# Mutating a nanobody against a CARDB domain-containing protein

The target is a CARDB domain-containing protein from Pseudomonadota.

Target sequence: MASGRLGTAAPPADTDTTVYTVPADTVATLNVAVVNRGDDAATVRVAVTPDAAPADADWIEYDVVIPAGGGVLERSGIVAGPGERVIVRDDAGTCTYRIHGFEGSA

Starting nanobody, numbered sequentially along the chain: QVQLVQSGGGLVQAGGSLRLSCAASVRGFSIVMLGWYRQAPGKQRELVADITSDGRTNYADSGKGRFTISRDNAKNTVYLQMNRLKPEDTAVYYCHALARGDIFETAWGQGTQVTVSS

The two are predicted to dock like this:
Amino acid sequence: MASGRLGTAAPPADTDTTVYTVPADTVATLNVAVVNRGDDAATVRVAVTPDAAPADADWIEYDVVIPAGGGVLERSGIVAGPGERVIVRDDAGTCTYRIHGFEGSA
Amino acid sequence: QVQLVQSGGGLVQAGGSLRLSCAASVRGFSIVMLGWYRQAPGKQRELVADITSDGRTNYADSGKGRFTISRDNAKNTVYLQMNRLKPEDTAVYYCHALARGDIFETAWGQGTQVTVSS
Repeated sequence: MASGRLGTAAPPADTDTTVYTVPADTVATLNVAVVNRGDDAATVRVAVTPDAAPADADWIEYDVVIPAGGGVLERSGIVAGPGERVIVRDDAGTCTYRIHGFEGSA
Repeated sequence: QVQLVQSGGGLVQAGGSLRLSCAASVRGFSIVMLGWYRQAPGKQRELVADITSDGRTNYADSGKGRFTISRDNAKNTVYLQMNRLKPEDTAVYYCHALARGDIFETAWGQGTQVTVSS
């Protein structure tokens, strides 16, 4: 069982990247925090999905603009079941993603 | 820290086949998922396929039916068998890992060029 910081990533530009998966027999309550470290605005996508390629209905943020120079986004209250993934993407490749929360028994 | 070393790749004529390999060097990490991405000149890096430690596979539409991902857990190695290659498959192919030590972290391989001539 884990709580607090669950994962981090700084993916390359325009790349749907799996940064967290919920362990077997686990329900996760998650927050996703995003900061744009770059000099240009970034558009950010976040999906929660059981599959490697999110369906249209899996996106919870889609091309949300985050300003340059430390602009932030946070999405709280994500509840995900076993095997579900958090997939992230930003067009600029300048964003840091942090997954935090807790993992409890399903 | 997870390190990924890729091999394979090269030049092949359309209709041909290539097999890419990526070996993960791990200390203190569980390799939860391995996958392949590609980036063509002027294009975005896109998922090609991934595979979980228990063997579940996912494929992007672009290579579905032609590409096969597999992994050898004893060697911590993932493979991408690419058949019936097309010029549109020309790209740098990157290995990707999702690993868990204390927390989940991602790692990328160095990239390997695949060039498909007509």

Nothing here is measured: all structures and effects on binding are computed predictions.

## Round 1: N58T

The binder's Asn58, in CDR2, rests against the target's Ala52. In the N58T variant, predicted recognition of the target is essentially intact. Threonine keeps the same contact, which suggests that one small polar residue serves as well as the other. The starting design remains the running best.

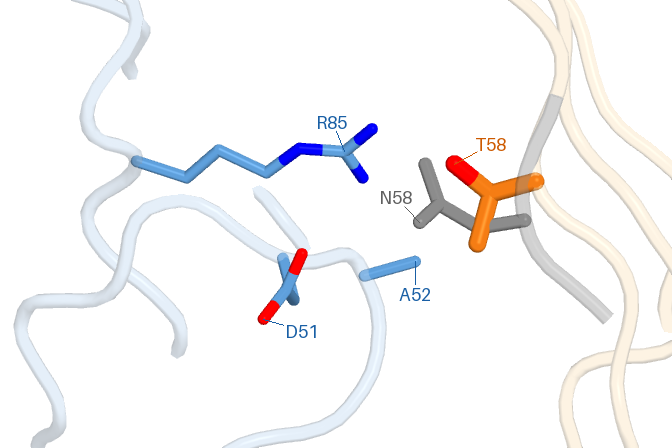
N58T near the target's Asp51, Ala52 and Arg85, with the old side chain gray, the new one orange and target residues blue. The close-ups each come from a single predicted structure, whose polar contacts are dashed; a bond that most other predictions lack is treated as absent in the text.

## Round 2: R100Q + I103N

In the binder's CDR3, Arg100 forms a salt bridge with the target's Glu103, and Ile103 lies along the target's Arg5, Leu6 and Gly7. Against the running best, R100Q + I103N is predicted to give a far poorer binder. The nanobody cannot be placed reliably. Losing a charge and a hydrophobic side chain could each contribute, and neither mutation is kept.

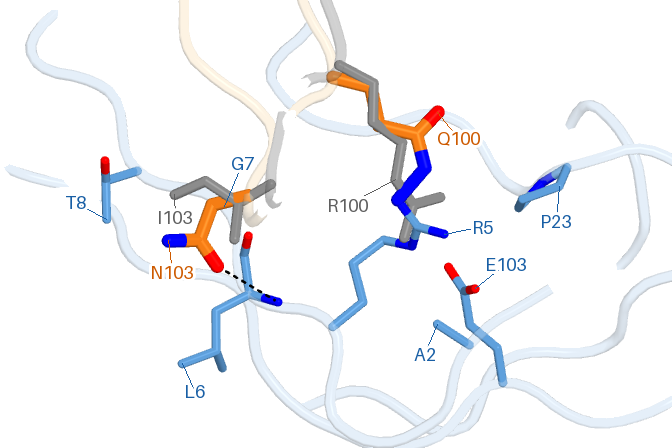
R100Q + I103N with the target's Arg5, Leu6, Gly7 and Glu103.

## Round 3: R100N

Here only the binder's Arg100, the partner of the target's Glu103, changes. After R100N, the predicted affinity is lower. The binding geometry becomes uncertain, plausibly because a short, neutral asparagine cannot replace the salt bridge. Arginine stays.

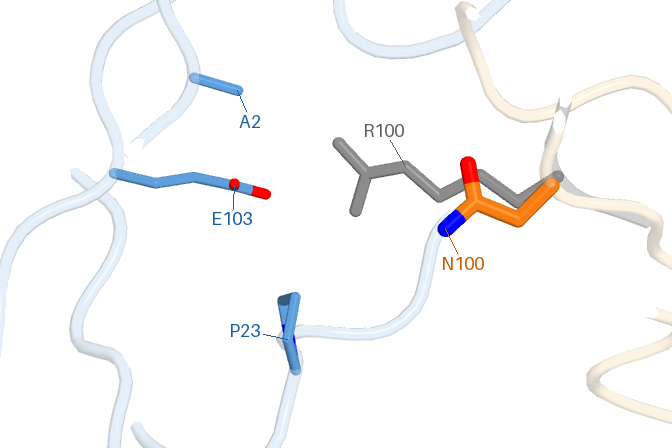
R100N near the target's Ala2, Pro23 and Glu103.

## Round 4: I103Y

The binder's Ile103 covers the target strand from Arg5 to Gly7. In the I103Y variant, recognition is predicted to be better. Tyrosine preserves those contacts and adds a hydrogen bond to Arg5. A broad ring probably suits this stretch, where glycine leaves the backbone accessible. I103Y enters the running best.

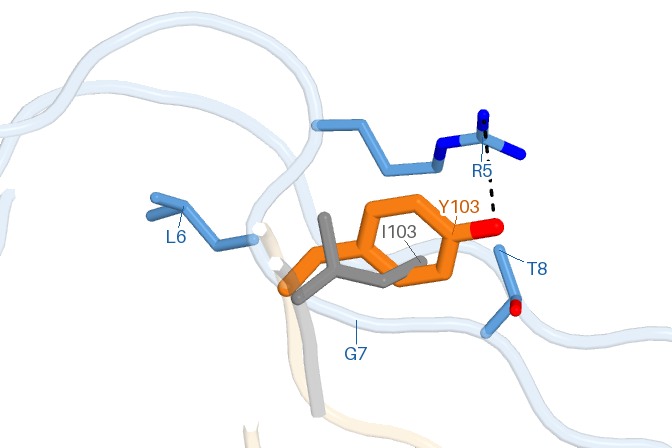
I103Y beside the target's Arg5, Leu6, Gly7 and Thr8.

## Round 5: M33D

The binder's Met33, in CDR1, touches the target's Thr18 and Arg85. Against the running best, M33D is expected to make a much poorer binder. No dependable complex emerges, despite the nearby arginine. One possible reason is the cost of burying a negative charge where the binder's Asp50 already pairs with Arg85. Methionine stays.

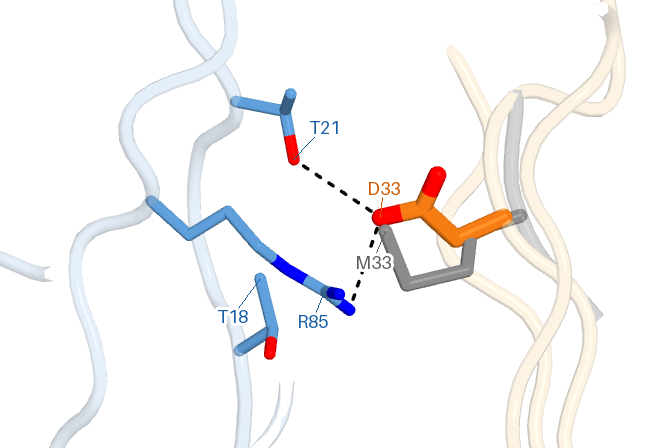
M33D near the target's Thr18, Thr21 and Arg85.

## Round 6: L98K

The binder's Leu98, in CDR3, sits against the target's Val19, Tyr20 and Thr21. After L98K, the modelled affinity is far lower. The nanobody has no well-defined position on the target. This largely hydrophobic patch probably cannot compensate for stripping water from a charged lysine, and the mutation is dropped.

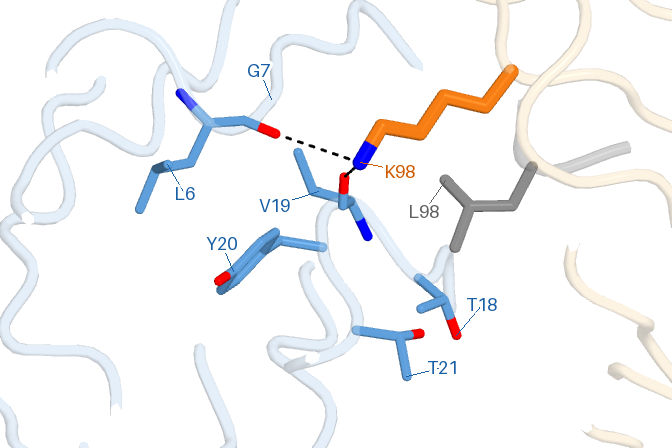
L98K beside the target's Val19, Tyr20 and Thr21.

## Round 7: Y103W

The binder's Tyr103 lies over the target's Arg5, Leu6 and Gly7 and hydrogen-bonds to Arg5. In the Y103W variant, predicted recognition is about the same. Tryptophan covers the same residues without that bond, suggesting that aromatic surface matters more than the hydroxyl. The running best keeps tyrosine.

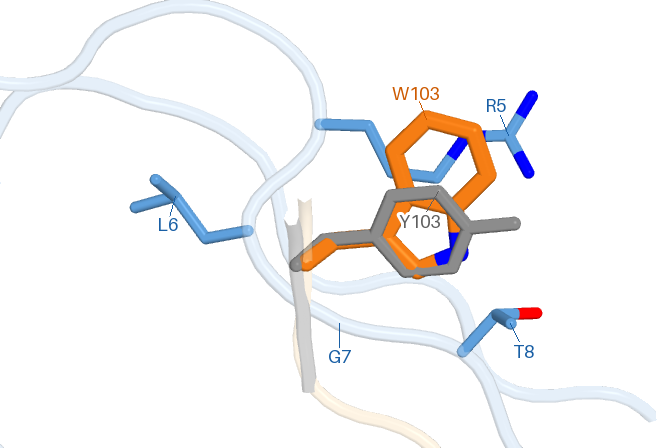
Y103W along the target strand from Arg5 to Thr8.

## Round 8: R100Q + Y103F

The binder's Arg100 pairs with the target's Glu103, while its Tyr103 contacts Arg5 through Gly7 and hydrogen-bonds to Arg5. Against the running best, R100Q + Y103F is predicted to bind far more weakly. Gln100 finds no lasting partner, Phe103 keeps the packing but not the hydrogen bond, and the binder's His96 loses touch with the target's Thr17. Rounds 3 and 7 make the missing salt bridge the likelier cause, though neither mutation is tested alone. Both are dropped.

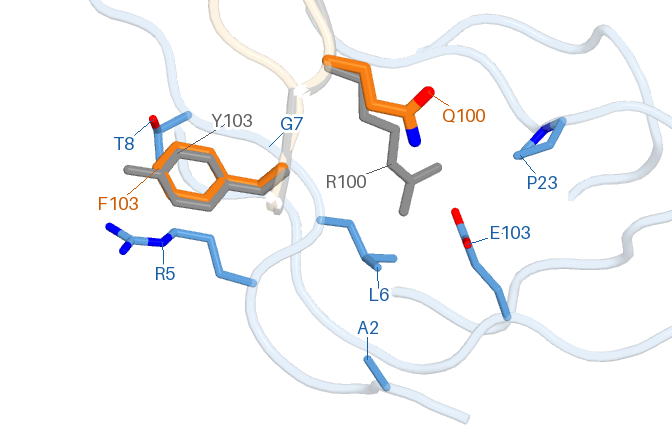
R100Q + Y103F with the target's Arg5, Leu6, Gly7 and Glu103.

## Round 9: L98Y

The binder's Leu98 meets the target strand from Val19 to Thr21. After L98Y, the expected affinity is much lower. The complex can no longer be modelled with confidence. Together with L98K, this suggests a snug, nonpolar site that accommodates neither a charge nor a bulky ring. Leucine stays.

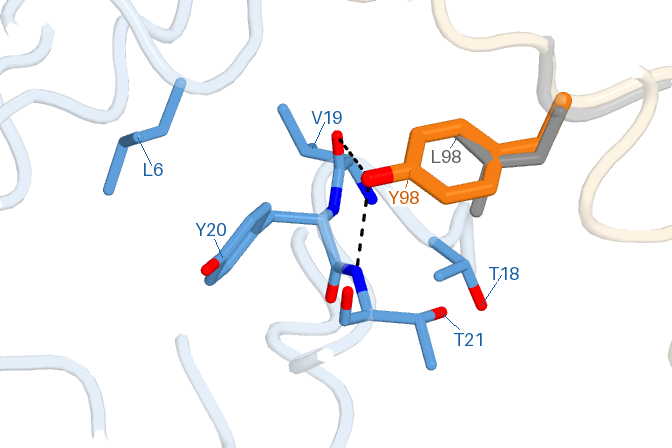
L98Y near the target's Leu6, Val19, Tyr20 and Thr21.

## Round 10: Y103D + T106Y

In CDR3, the binder's Tyr103 covers the target's Arg5 through Gly7, and its Thr106 touches Val19. In the Y103D + T106Y variant, predicted recognition is far poorer. No reliable binding arrangement is found. Removing the ring at 103 or crowding position 106 could be responsible, and the pair is discarded.

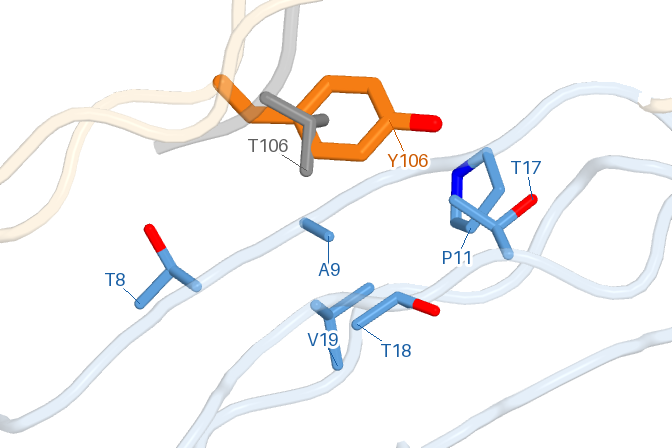
T106Y near the target's Thr8, Ala9, Thr17 and Val19.

## Round 11: F104Q + T106N

The binder's Phe104, in CDR3, makes backbone-to-backbone hydrogen bonds with the target's Leu6 and Thr8 and leans on Tyr20 and Thr21. The binder's Thr106 contacts Val19. Against the running best, F104Q + T106N is predicted to give a better binder.

Gln104 retains the backbone pairing and the Tyr20 contact, and gains a hydrogen bond to the backbone of Thr21. Asn106 only grazes Thr8, Ala9 and Thr17 through Val19, while the binder's His96 loses its contact with Thr17. The added hydrogen bond may help, but the two mutations cannot be credited separately. Both are carried forward.

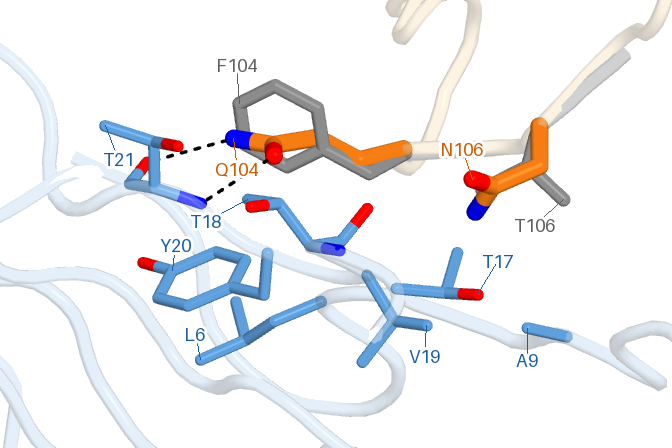
F104Q + T106N with the target's Leu6, Val19, Tyr20 and Thr21.

## Round 12: Y103R

The binder's Tyr103 now spans the target's Arg5 through Thr8, still hydrogen-bonded to Arg5. After Y103R, the computed affinity is far lower. Arginine contacts Arg5 through Gly7 but brings its positive charge close to that of Arg5. Repulsion probably compounds the loss of the ring, and tyrosine stays.

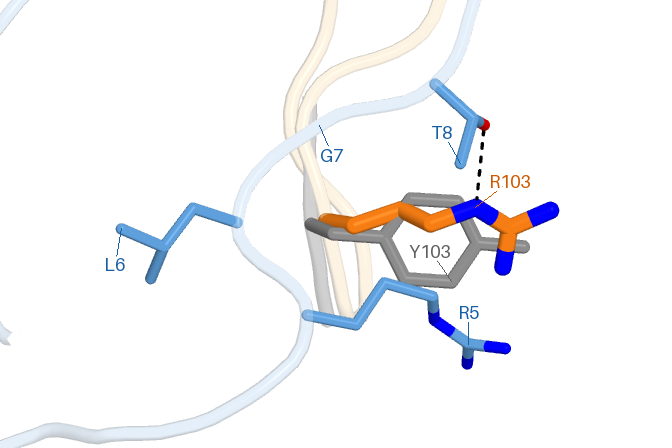
Y103R beside the target's Arg5, Leu6, Gly7 and Thr8.

## Round 13: Y103T

The same binder tyrosine, lying over the target's Arg5 through Thr8, is exchanged for threonine. In the Y103T variant, recognition is predicted to be much poorer. Threonine reaches only Arg5 and Leu6 and loses the hydrogen bond. It seems too small to cover the strand, so the running best is unchanged.

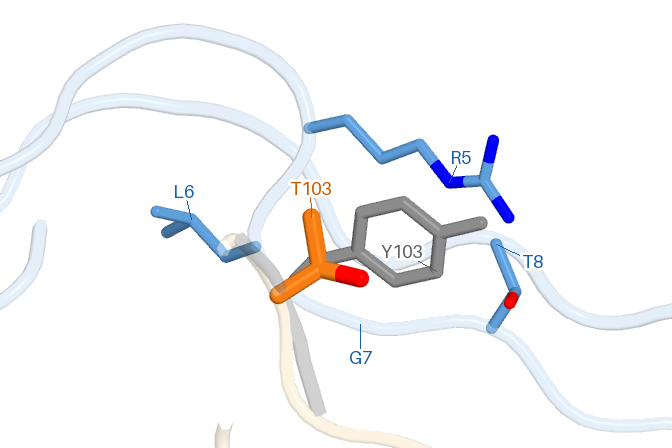
Y103T next to the target strand from Arg5 to Thr8.

## Round 14: N58Y

The binder's Asn58 touches Ala52 in a target loop. Against the running best, N58Y is expected to make a better binder. Tyrosine extends the contact to Ala53. The small alanine side chains probably leave room for a ring to bury more nonpolar surface than asparagine or threonine can. N58Y joins the running best.

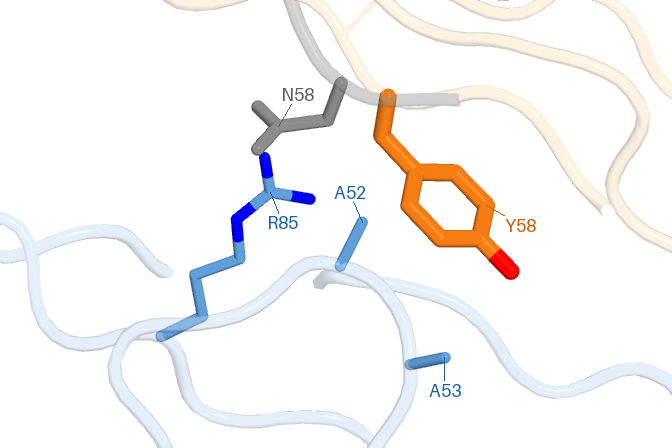
N58Y near the target's Ala52, Ala53 and Arg85.

## Round 15: Y58K

The binder's Tyr58 rests on the target's Ala52 and Ala53. After Y58K, the predicted affinity is lower. Lysine keeps Ala52 and forms a salt bridge with the target's Asp51, but gives up Ala53. An ion pair on a loop, where water can compete, apparently does not repay the lost ring packing. Tyrosine stays.

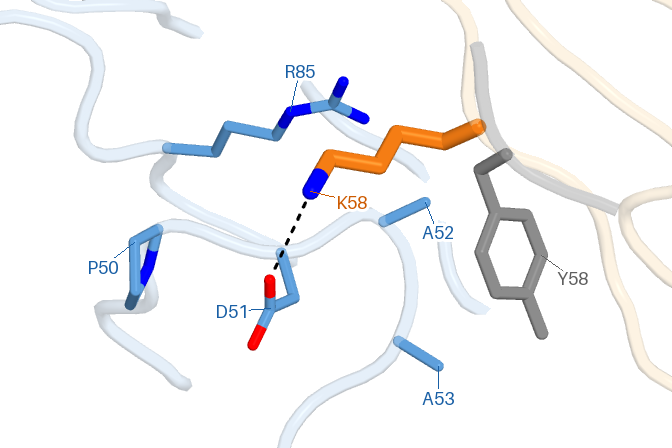
Y58K beside the target's Asp51, Ala52 and Ala53.

## Round 16: M33I

In the running best, the binder's Met33 contacts the target's Thr18. In the M33I variant, modelled recognition is largely intact. Isoleucine touches Thr18 and Arg85, and the binder's Leu98 picks up a contact with Thr21. The two hydrophobic residues appear interchangeable despite these extra contacts, and methionine is retained.

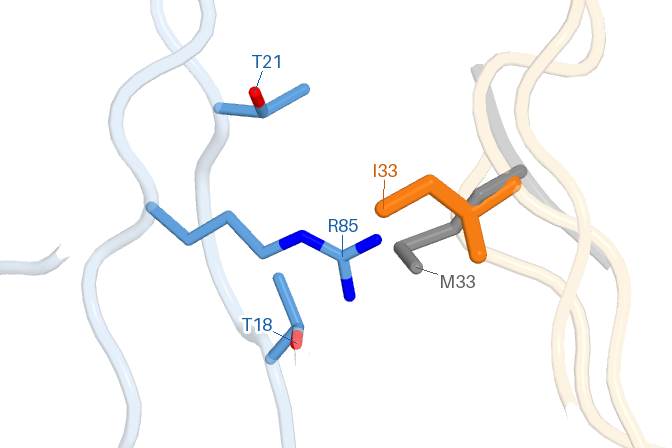
M33I with the target's Thr18, Thr21 and Arg85.

## Round 17: M33N + Q104Y

The binder's Met33 touches the target's Thr18. Its Gln104 pairs with the backbone of Leu6 and Thr8, contacts Tyr20 and hydrogen-bonds to the Thr21 backbone. Against the running best, M33N + Q104Y is predicted to leave binding about unchanged.

Asn33 trades Thr18 for a hydrogen bond to Thr21, while Tyr104 keeps the glutamine's interactions and also presses against Thr21. Elsewhere, the binder's Asp50, His96 and Leu98 gain contacts with the target's Ala52, Thr17 and Thr18, respectively. The mutations may each be neutral or may offset one another. Neither is kept.

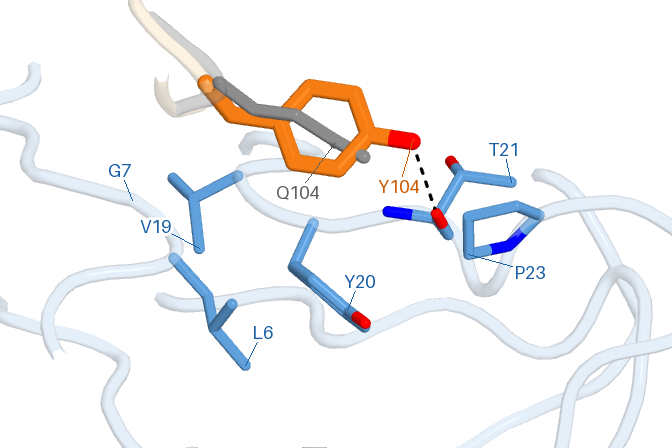
Q104Y near the target's Leu6, Tyr20 and Thr21.

## The final design

The best design carries N58Y + I103Y + F104Q + T106N and is predicted to bind far better than the starting nanobody, with a confidently modelled interface.

Final sequence: QVQLVQSGGGLVQAGGSLRLSCAASVRGFSIVMLGWYRQAPGKQRELVADITSDGRTYYADSGKGRFTISRDNAKNTVYLQMNRLKPEDTAVYYCHALARGDYQENAWGQGTQVTVSS

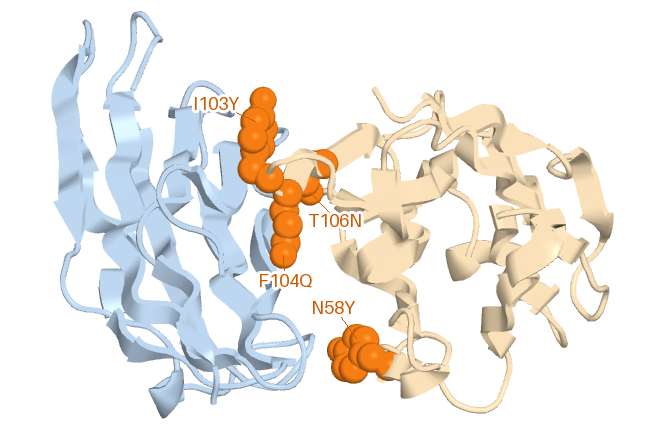
The final complex, with the target pale blue, the binder pale orange and side chains that differ from the start as orange spheres.

## What the target wants from a binder

The predictions favor a CDR3 that lies along the target strands containing Arg5 to Thr8 and Val19 to Thr21. Binder position 103 does best with a large aromatic, tyrosine or tryptophan, and poorly with threonine or arginine. The tyrosine's hydrogen bond to Arg5 seems dispensable and does not appear in the final model. Position 98 favors leucine over a charged or bulkier residue, and position 100 favors keeping arginine opposite the target's Glu103.

Binder position 104 pairs through its backbone with Leu6 and Thr8 whether it holds phenylalanine, glutamine or tyrosine. Glutamine there is favored in combination with Asn106, which makes little contact itself.

Outside CDR3, the predictions favor tyrosine at binder position 58, over the target's Ala52 and Ala53, rather than lysine or a small polar residue. Position 33 accepts methionine, isoleucine or, alongside Tyr104, asparagine, but aspartate is best avoided. The binder's Asp50 pairs with the target's Arg85, its framework residues Tyr37, Gln44, Arg45 and Trp108 hold the loop from Pro12 to Asp16, and its Leu47 meets Ala52. These last positions are never mutated, so their preferences remain untested.